Engineer: The site on HypA, a hydrogenase maturation factor from Youngiibacter, presents a strand edge beside a helix. A binder has to satisfy backbone hydrogen-bonding groups there while accommodating both nonpolar and charged side chains.

The target sequence is: MHELPLTHRIFAQAMKAAEENGAVRIDAVYLKVGEMRDFIEEITQKYWDHISKGTIAEGAKVRFIRVPAAAGCSSCGEIFNFDWRSKAVTICPKCGSTDAALYSGSELEVVRIAIV

The starting design, an 86-residue minibinder, is: LPPRVIERGPDGRTERYILLDPFNSDFLALFARGSRATVEEDASGIVTIEVTTPSGRVYVIEADRRTAERLARELRRRGVEVRRLQ

In silico complex, binder last:
Amino acid sequence: MHELPLTHRIFAQAMKAAEENGAVRIDAVYLKVGEMRDFIEEITQKYWDHISKGTIAEGAKVRFIRVPAAAGCSSCGEIFNFDWRSKAVTICPKCGSTDAALYSGSELEVVRIAIV
Amino acid sequence: LPPRVIERGPDGRTERYILLDPFNSDFLALFARGSRATVEEDASGIVTIEVTTPSGRVYVIEADRRTAERLARELRRRGVEVRRLQ
């Protein structure tokens, strides 16, 4: 169920882009999915196959590009991977600061669409 | 409109796609150091950027002028040799 609204949104976006470009088929949709996002590629593909029946998107592959959870240190600028599931304070490995902001890992966007 | 791309592998296989995010780091990472690019604008204002990677992969990117200028800057920042044709 969680993947169903996502699948509807990415399908609508892909169809709009493909139609605006005169495409006759969509072969694949590439979705950037941050590590902190709780979406499953296989489930999204299953919903896509259902929703896309009878359209130029039928049979297209939904491909996740996974992006690691990373923080940016506000004190020294270091970018480092971190455990977003942990309750422990995030500490910059370079300077020891606890002042860090999310750099990556929450992404959820269509980045490219393979067409014919 | 988003940029359009034709990607040609060294074996001659091609793939055509629409770049909804042309500045995505995963896309830009395809252009390894040692890649070379040419930039040519046609009379209608459509810019073609052709990138050849050291592995022999070729990307033909069609974009509007503003997007192409930004792409060319990003390619240069990543060490791609970018040459304008005329």
């Amino acid at each position: 169920m969680h993947e169903l609204p996502l699948t509807h949104r990415i399908f609508a976006q892909a169809m709009k882009a493909a139609e605006e470009n005169g495409a006759v088929r969509i072969d694949a949709v590439y979705l950037k999915v941050g590590e902190m996002r709780d979406f499953i590629e296989e489930i999204t593909q299953k919903y896509w196959d259902h929703i896309s029946k009878g359209t130029i998107a039928e049979g297209a592959k939904v491909r996740f590009i996974r992006v690691p959870a990373a923080a940016g240190c506000s004190s020294c600028g270091e970018i480092f991977n971190f455990d977003w599931r942990s309750k422990a304070v995030t500490i910059c490995p370079k300077c020891g600061s606890t002042d860090a902001a999310l750099y990556s890992g929450s992404e959820l966007e269509v980045v490219r669409i393979a067409i014919v | 409109l988003p940029p359009r791309v034709i990607e040609r592998g060294p074996d001659g296989r091609t793939e055509r796609y629409i770049l909804l995010d042309p500045f995505n780091s995963d896309f830009l990472a395809l252009f390894a150091r040692g890649s070379r690019a040419t930039v040519e604008e046609d009379a209608s204002g459509i810019v073609t950027i052709e990138v050849t990677t050291p592995s022999g992969r070729v990307y033909v990117i069609e974009a509007d002028r503003r997007t192409a200028e930004r792409l060319a800057r990003e390619l240069r920042r990543r060490g791609v040799e970018v040459r304008r044709l005329q």

How do they meet?

Analyst: Every structure and binding outcome here is predicted rather than measured. The binder's second strand and the following loop run along the target's strand. Binder Arg16 makes a backbone hydrogen bond with target Ile115, binder Ile18 with target Ile113, and binder Leu20 and Asp21 with target Val111.

Engineer: True or false: Leu1Tyr in the binder strengthens binding.

Analyst: False; predicted binding is essentially unchanged. At the binder's N-terminus, leucine grazes target Glu20 and Asn21, while tyrosine grazes only Glu20. The ring finds no substantial packing, and the starting sequence remains the working design.

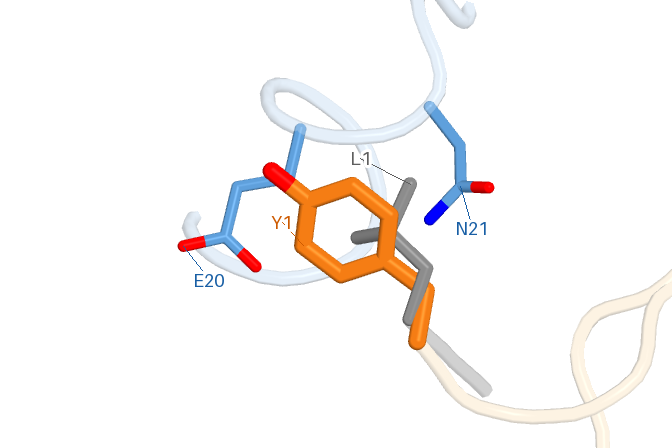
Leu1Tyr is shown near target Glu20 and Asn21, with the old side chain gray, the new one orange and target residues blue. Throughout, dashed lines are the polar contacts of just the one model drawn; the text goes by what most predictions agree on, which may be fewer bonds.

Engineer: Do Glu15Ile and Asp26Val together weaken or strengthen the grip?

Analyst: They weaken the predicted grip. Binder Glu15, in the second strand, rests against target Ala114, and binder Asp26, in the first helix, against target Ile65. With both acids replaced by branched hydrocarbons, the binder has no reliable placement. Nonpolar neighbours do not guarantee that nonpolar replacements fit, though neither substitution can be blamed alone. Both are dropped.

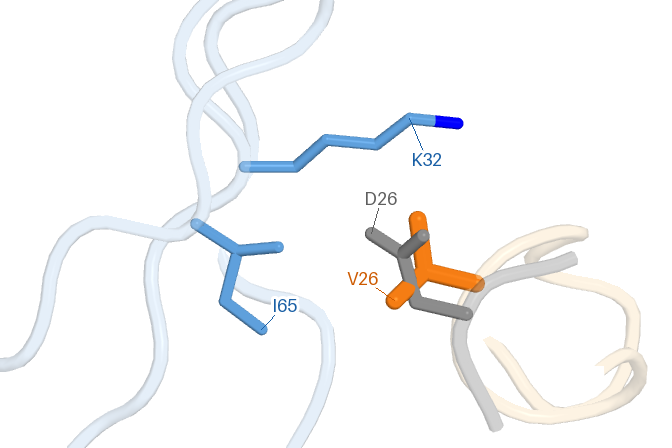
Asp26Val is shown with target Lys32 and Ile65.

Engineer: Summarise the binding consequence of Asn24Glu.

Analyst: Enhanced binding is predicted. Both side chains, in the loop after the binder's second strand, lie against target Lys32 and Val111. A negative charge plausibly suits the lysine, although no salt bridge appears in this model. Packing also shifts: binder Ile18 gains target Ile113, binder Leu20 trades target Gln13 for Ala17, and binder Glu15 leaves target Ala114. This becomes the working design.

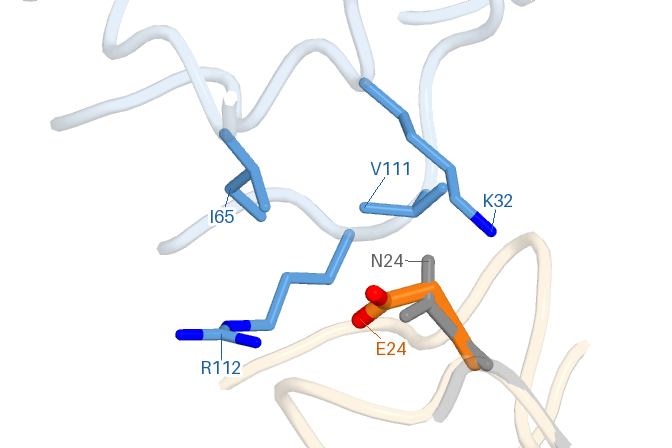
Asn24Glu is shown with target Lys32, Ile65, Val111 and Arg112.

Engineer: Does the Tyr17Leu variant hold onto the target as well as the working design?

Analyst: No, it is predicted to hold on far less well. Binder Tyr17 sits in the pairing strand against target Ala114, and with leucine there is no dependable bound arrangement. The broad, flat ring may cover the target's strand in a way that a smaller, branched side chain cannot. Tyrosine stays.

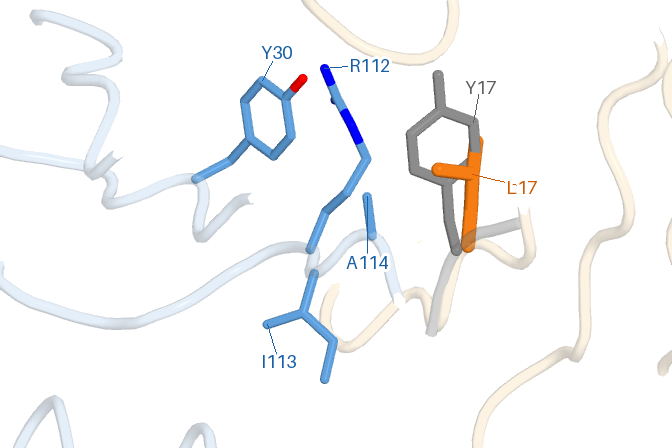
Tyr17Leu is shown with target Tyr30, Arg112, Ile113 and Ala114.

Engineer: True or false: Asp26Glu with Phe27Leu strengthens binding.

Analyst: False; modelled binding gets weaker. Both positions are in the binder's first helix. Either acid at 26 touches target Ile65 and forms a salt bridge with target Arg112, and either residue at 27 only brushes that arginine. Binder Leu20 loses contact with target Ala17, but the local contacts do not explain the decline or single out a substitution. Neither is kept.

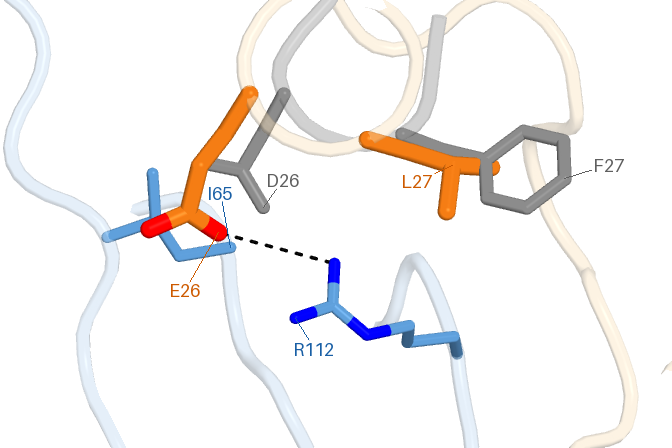
Asp26Glu and Phe27Leu are shown with target Ile65 and Arg112.

Engineer: Does Arg4Gln weaken or strengthen the grip?

Analyst: Neither; the expected grip is about the same. In the binder's first strand, arginine hardly reaches target Asn21, whereas glutamine hydrogen-bonds to it. Such a bond may do little more than replace bonds to water. The working design keeps Arg4.

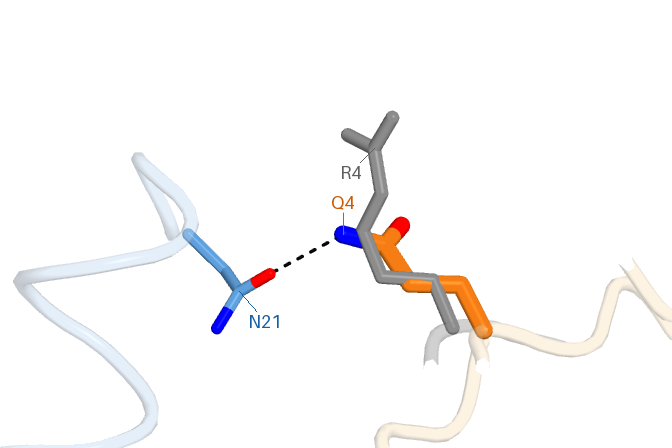
Arg4Gln is shown with target Asn21.

Engineer: Sum up what Asp21Ile does to binding.

Analyst: Predicted binding is essentially unaltered. In the binder's loop, Asp21 sits near the like charge of target Glu109. Isoleucine removes that pairing and packs against Glu109, retaining the packing and backbone bond with target Val111. Binder Glu24 also gains a salt bridge to target Lys32. These attractive-looking changes bring no net benefit, so Asp21 stays.

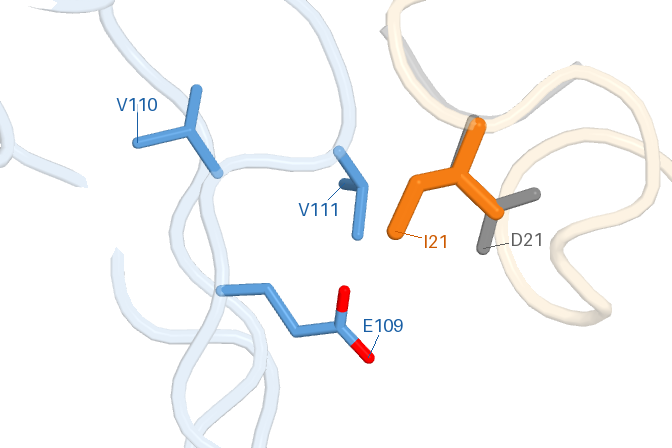
Asp21Ile is shown with target Glu109, Val110 and Val111.

Engineer: With Leu1Phe and Leu20Asp, does the binder hold on as well as before?

Analyst: No, its computed hold is far weaker. Binder Leu1 only skims target Glu20, but binder Leu20 nestles among target Ala17, Val110, Val111, Arg112 and Ile113. The variant cannot be placed with confidence. Putting a carboxylate into that largely nonpolar patch is the likelier cause, although the pair does not isolate it. Both are discarded.

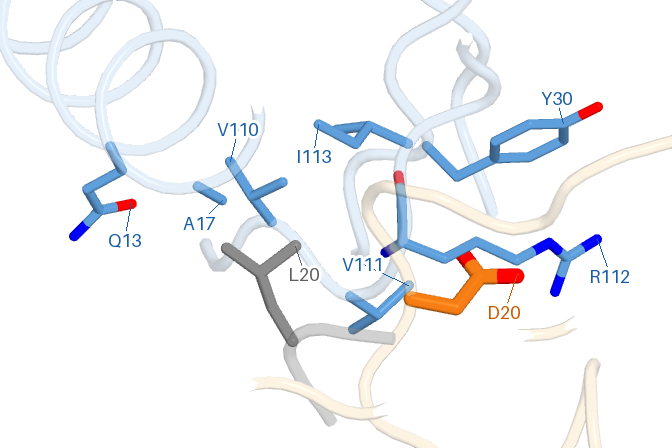
Leu20Asp is laid onto the earlier design's pose, with target residues including Ala17, Val110, Val111 and Ile113.

Engineer: True or false: Leu1Gln strengthens binding.

Analyst: True, predicted binding improves. The binder's terminal residue exchanges a glancing contact with target Glu20 for one with Asn21, while binder Leu20 loses packing against target Ala17 and Ile113. These contacts do not explain the gain. A flexible polar amide may suit this end better than leucine or tyrosine, but that is conjecture. Gln1 joins Glu24 in the working design.

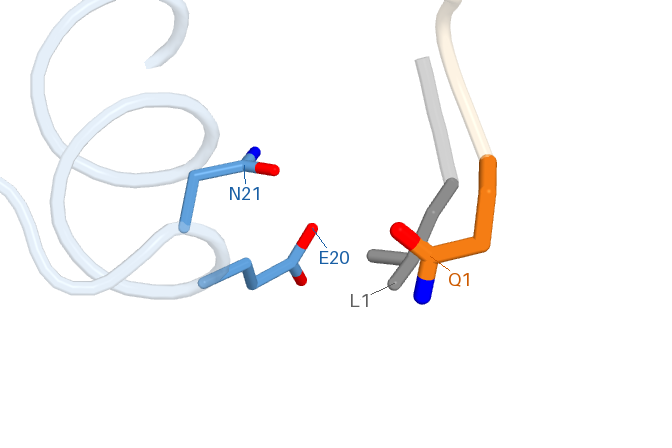
Leu1Gln is shown with target Glu20 and Asn21.

Engineer: Does Arg77Ala loosen or tighten the grip?

Analyst: Neither, according to the prediction. Position 77, in the binder's second helix, has no persistent target contact with either side chain. Binder Glu24 loses a contact it has with target Ile65 in the working design, at no apparent cost. Arg77 is retained.

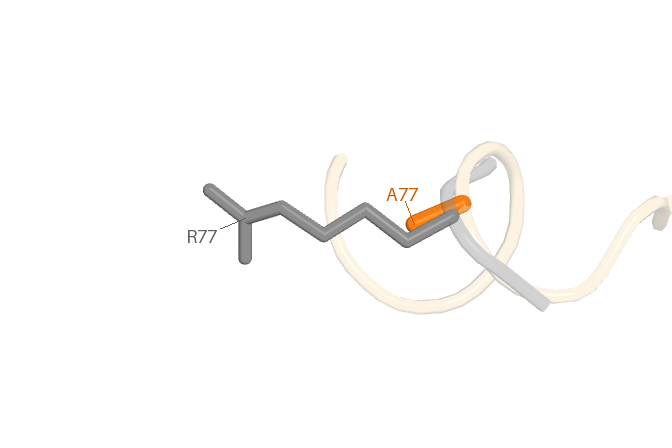
Arg77Ala is shown, with no target residue close enough to draw.

Engineer: Summarise the effect of Phe23Val together with Ile46Val.

Analyst: Stronger binding is expected. Binder position 23, in the loop, and position 46, in the fourth strand, make no lasting target contact before or after. However, binder Leu20 gains packing against target Ala17, Arg112 and Ile113, while binder Glu24 leaves target Ile65. The smaller side chains may let the loop settle differently, but neither can take the credit alone. Both enter the working design.

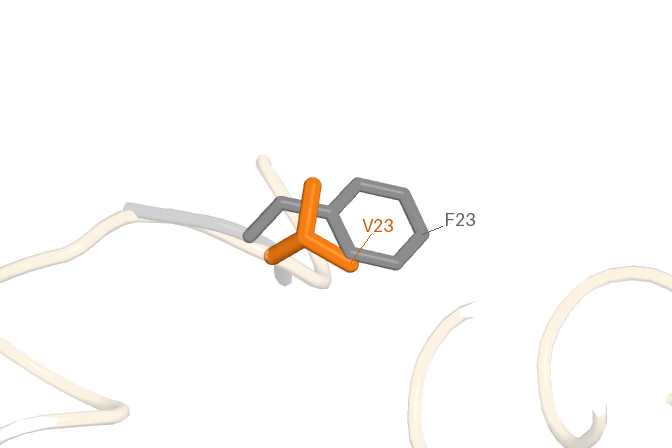
Phe23Val is shown, with no target residue near enough to include.

Engineer: Does the Leu20His variant still hold on as well?

Analyst: No, the modelled hold is far weaker. Leucine in this binder loop contacts Ala17 on the target's helix and Val110 through Ile113 on its strand. With histidine, no convincing complex emerges. Here position 20 changes alone, and the result agrees with the aspartate variant: this patch seems to need a nonpolar side chain of suitable shape. Leu20 stays.

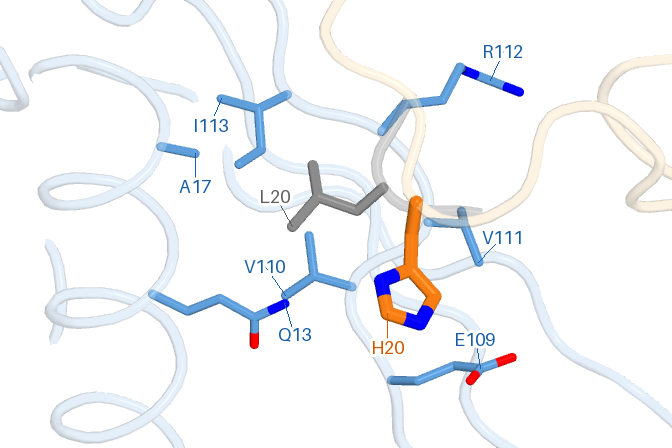
Leu20His is shown with target Gln13, Ala17 and Glu109 through Ile113.

Engineer: True or false: Ser25Ala strengthens binding.

Analyst: False; computed binding is essentially unchanged. Neither residue, in the binder's first helix, consistently touches the target, so the hydroxyl appears dispensable. The working design keeps serine.

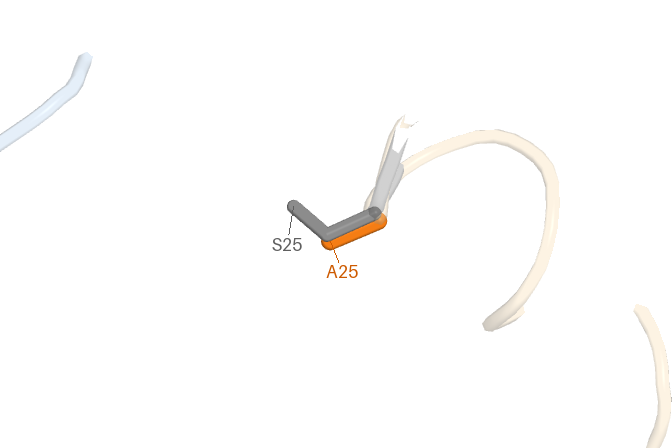
Ser25Ala is shown, with no target residue close enough to draw.

Engineer: Does Arg16Ala weaken or strengthen the grip?

Analyst: It weakens the predicted grip. Alanine preserves this binder strand position's backbone bond and packing with target Ile115, but binder Leu20 loses packing against target Ala17, Arg112 and Ile113. The long arginine may help seat the strand. That is tentative, since Leu1Gln sheds some of the same contacts and fares better. Arg16 stays.

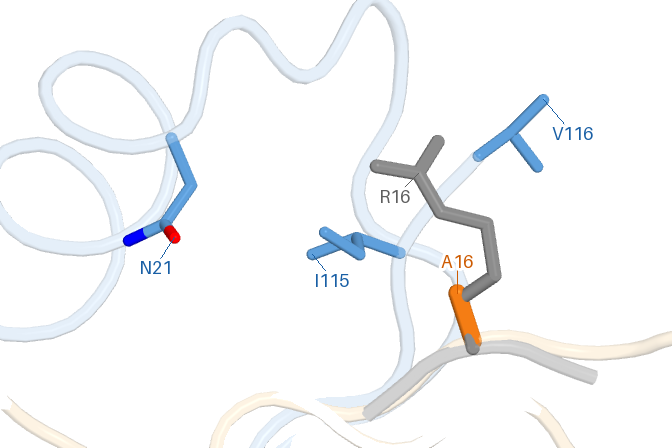
Arg16Ala is shown with target Asn21, Ile115 and Val116.

Engineer: What is the binding consequence of Leu30Asp with Ala43Pro?

Analyst: Reduced binding is predicted. Binder position 30 lies in the first helix and 43 in a loop, and neither steadily engages the target in either form. Aspartate is a poor helix former and proline restricts the backbone, so either might disturb the fold, but the contacts offer no explanation. Neither is carried forward.

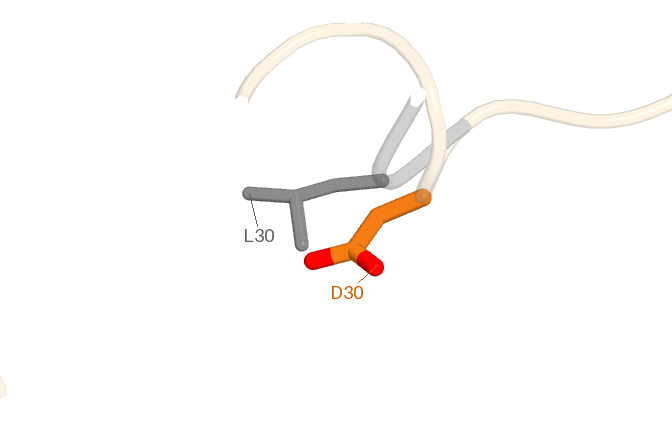
Leu30Asp is shown, with no target residue near enough to include.

Engineer: With Pro2Gly and Ser55Asp, does the binder hold on as well as before?

Analyst: No, it is expected to hold on less well. Both are binder loop positions without regular target contact, before or after. Added flexibility or the new charge could act indirectly, but the cause is unresolved. Both are dropped.

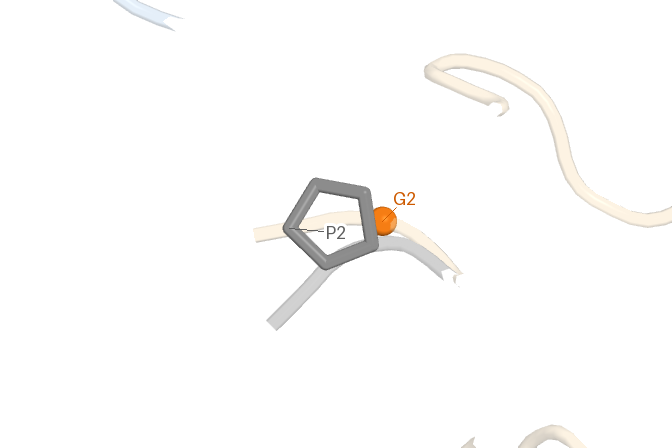
Pro2Gly is shown, with no target residue close enough to draw.

Engineer: Which design is best overall?

Analyst: The one carrying Leu1Gln, Phe23Val, Asn24Glu and Ile46Val. Its predicted binding is far better than the starting design's, and its interface is modelled with confidence.

Its sequence is: QPPRVIERGPDGRTERYILLDPVESDFLALFARGSRATVEEDASGVVTIEVTTPSGRVYVIEADRRTAERLARELRRRGVEVRRLQ

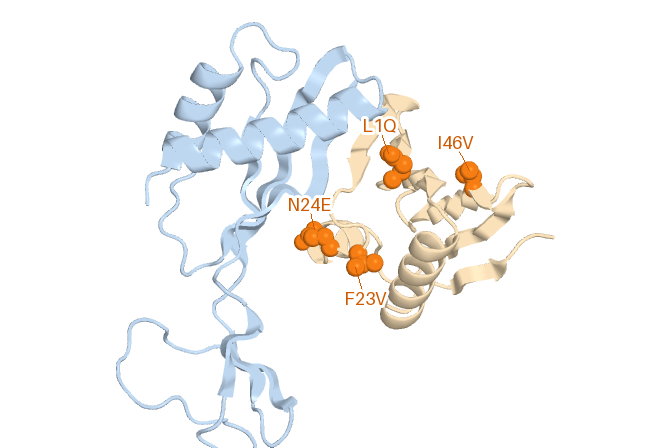
The final complex is shown with the target pale blue, the binder pale orange and side chains that differ from the start as orange spheres.

Engineer: What does this target want from a binder?

Analyst: The predictions favor backbone pairing with target Val111, Ile113 and Ile115, supplied by binder residues 16 to 21. Along that stretch they favor the long arginine at 16, aromatic tyrosine at 17 and nonpolar leucine at 20. Binder Ile18 also packs against the target's helix and strand, though no variant tests it.

Beside this core, the favored design sets acids against the target's basic residues. Binder Asp21 forms a salt bridge with target Lys32, binder Glu24 lies against the same lysine, and binder Asp26 pairs with target Arg112, which binder Tyr17, Leu19 and Phe27 also contact. Of these acids, only Glu24 shows a benefit in isolation, and position 21 tolerates isoleucine.

Away from the core, the predictions favor glutamine at binder position 1 and the valines at 23 and 46 as a pair. They argue against polar or charged residues at 20, against shrinking 16 or 17, and against assuming that an extra contact helps or that a distant substitution is harmless.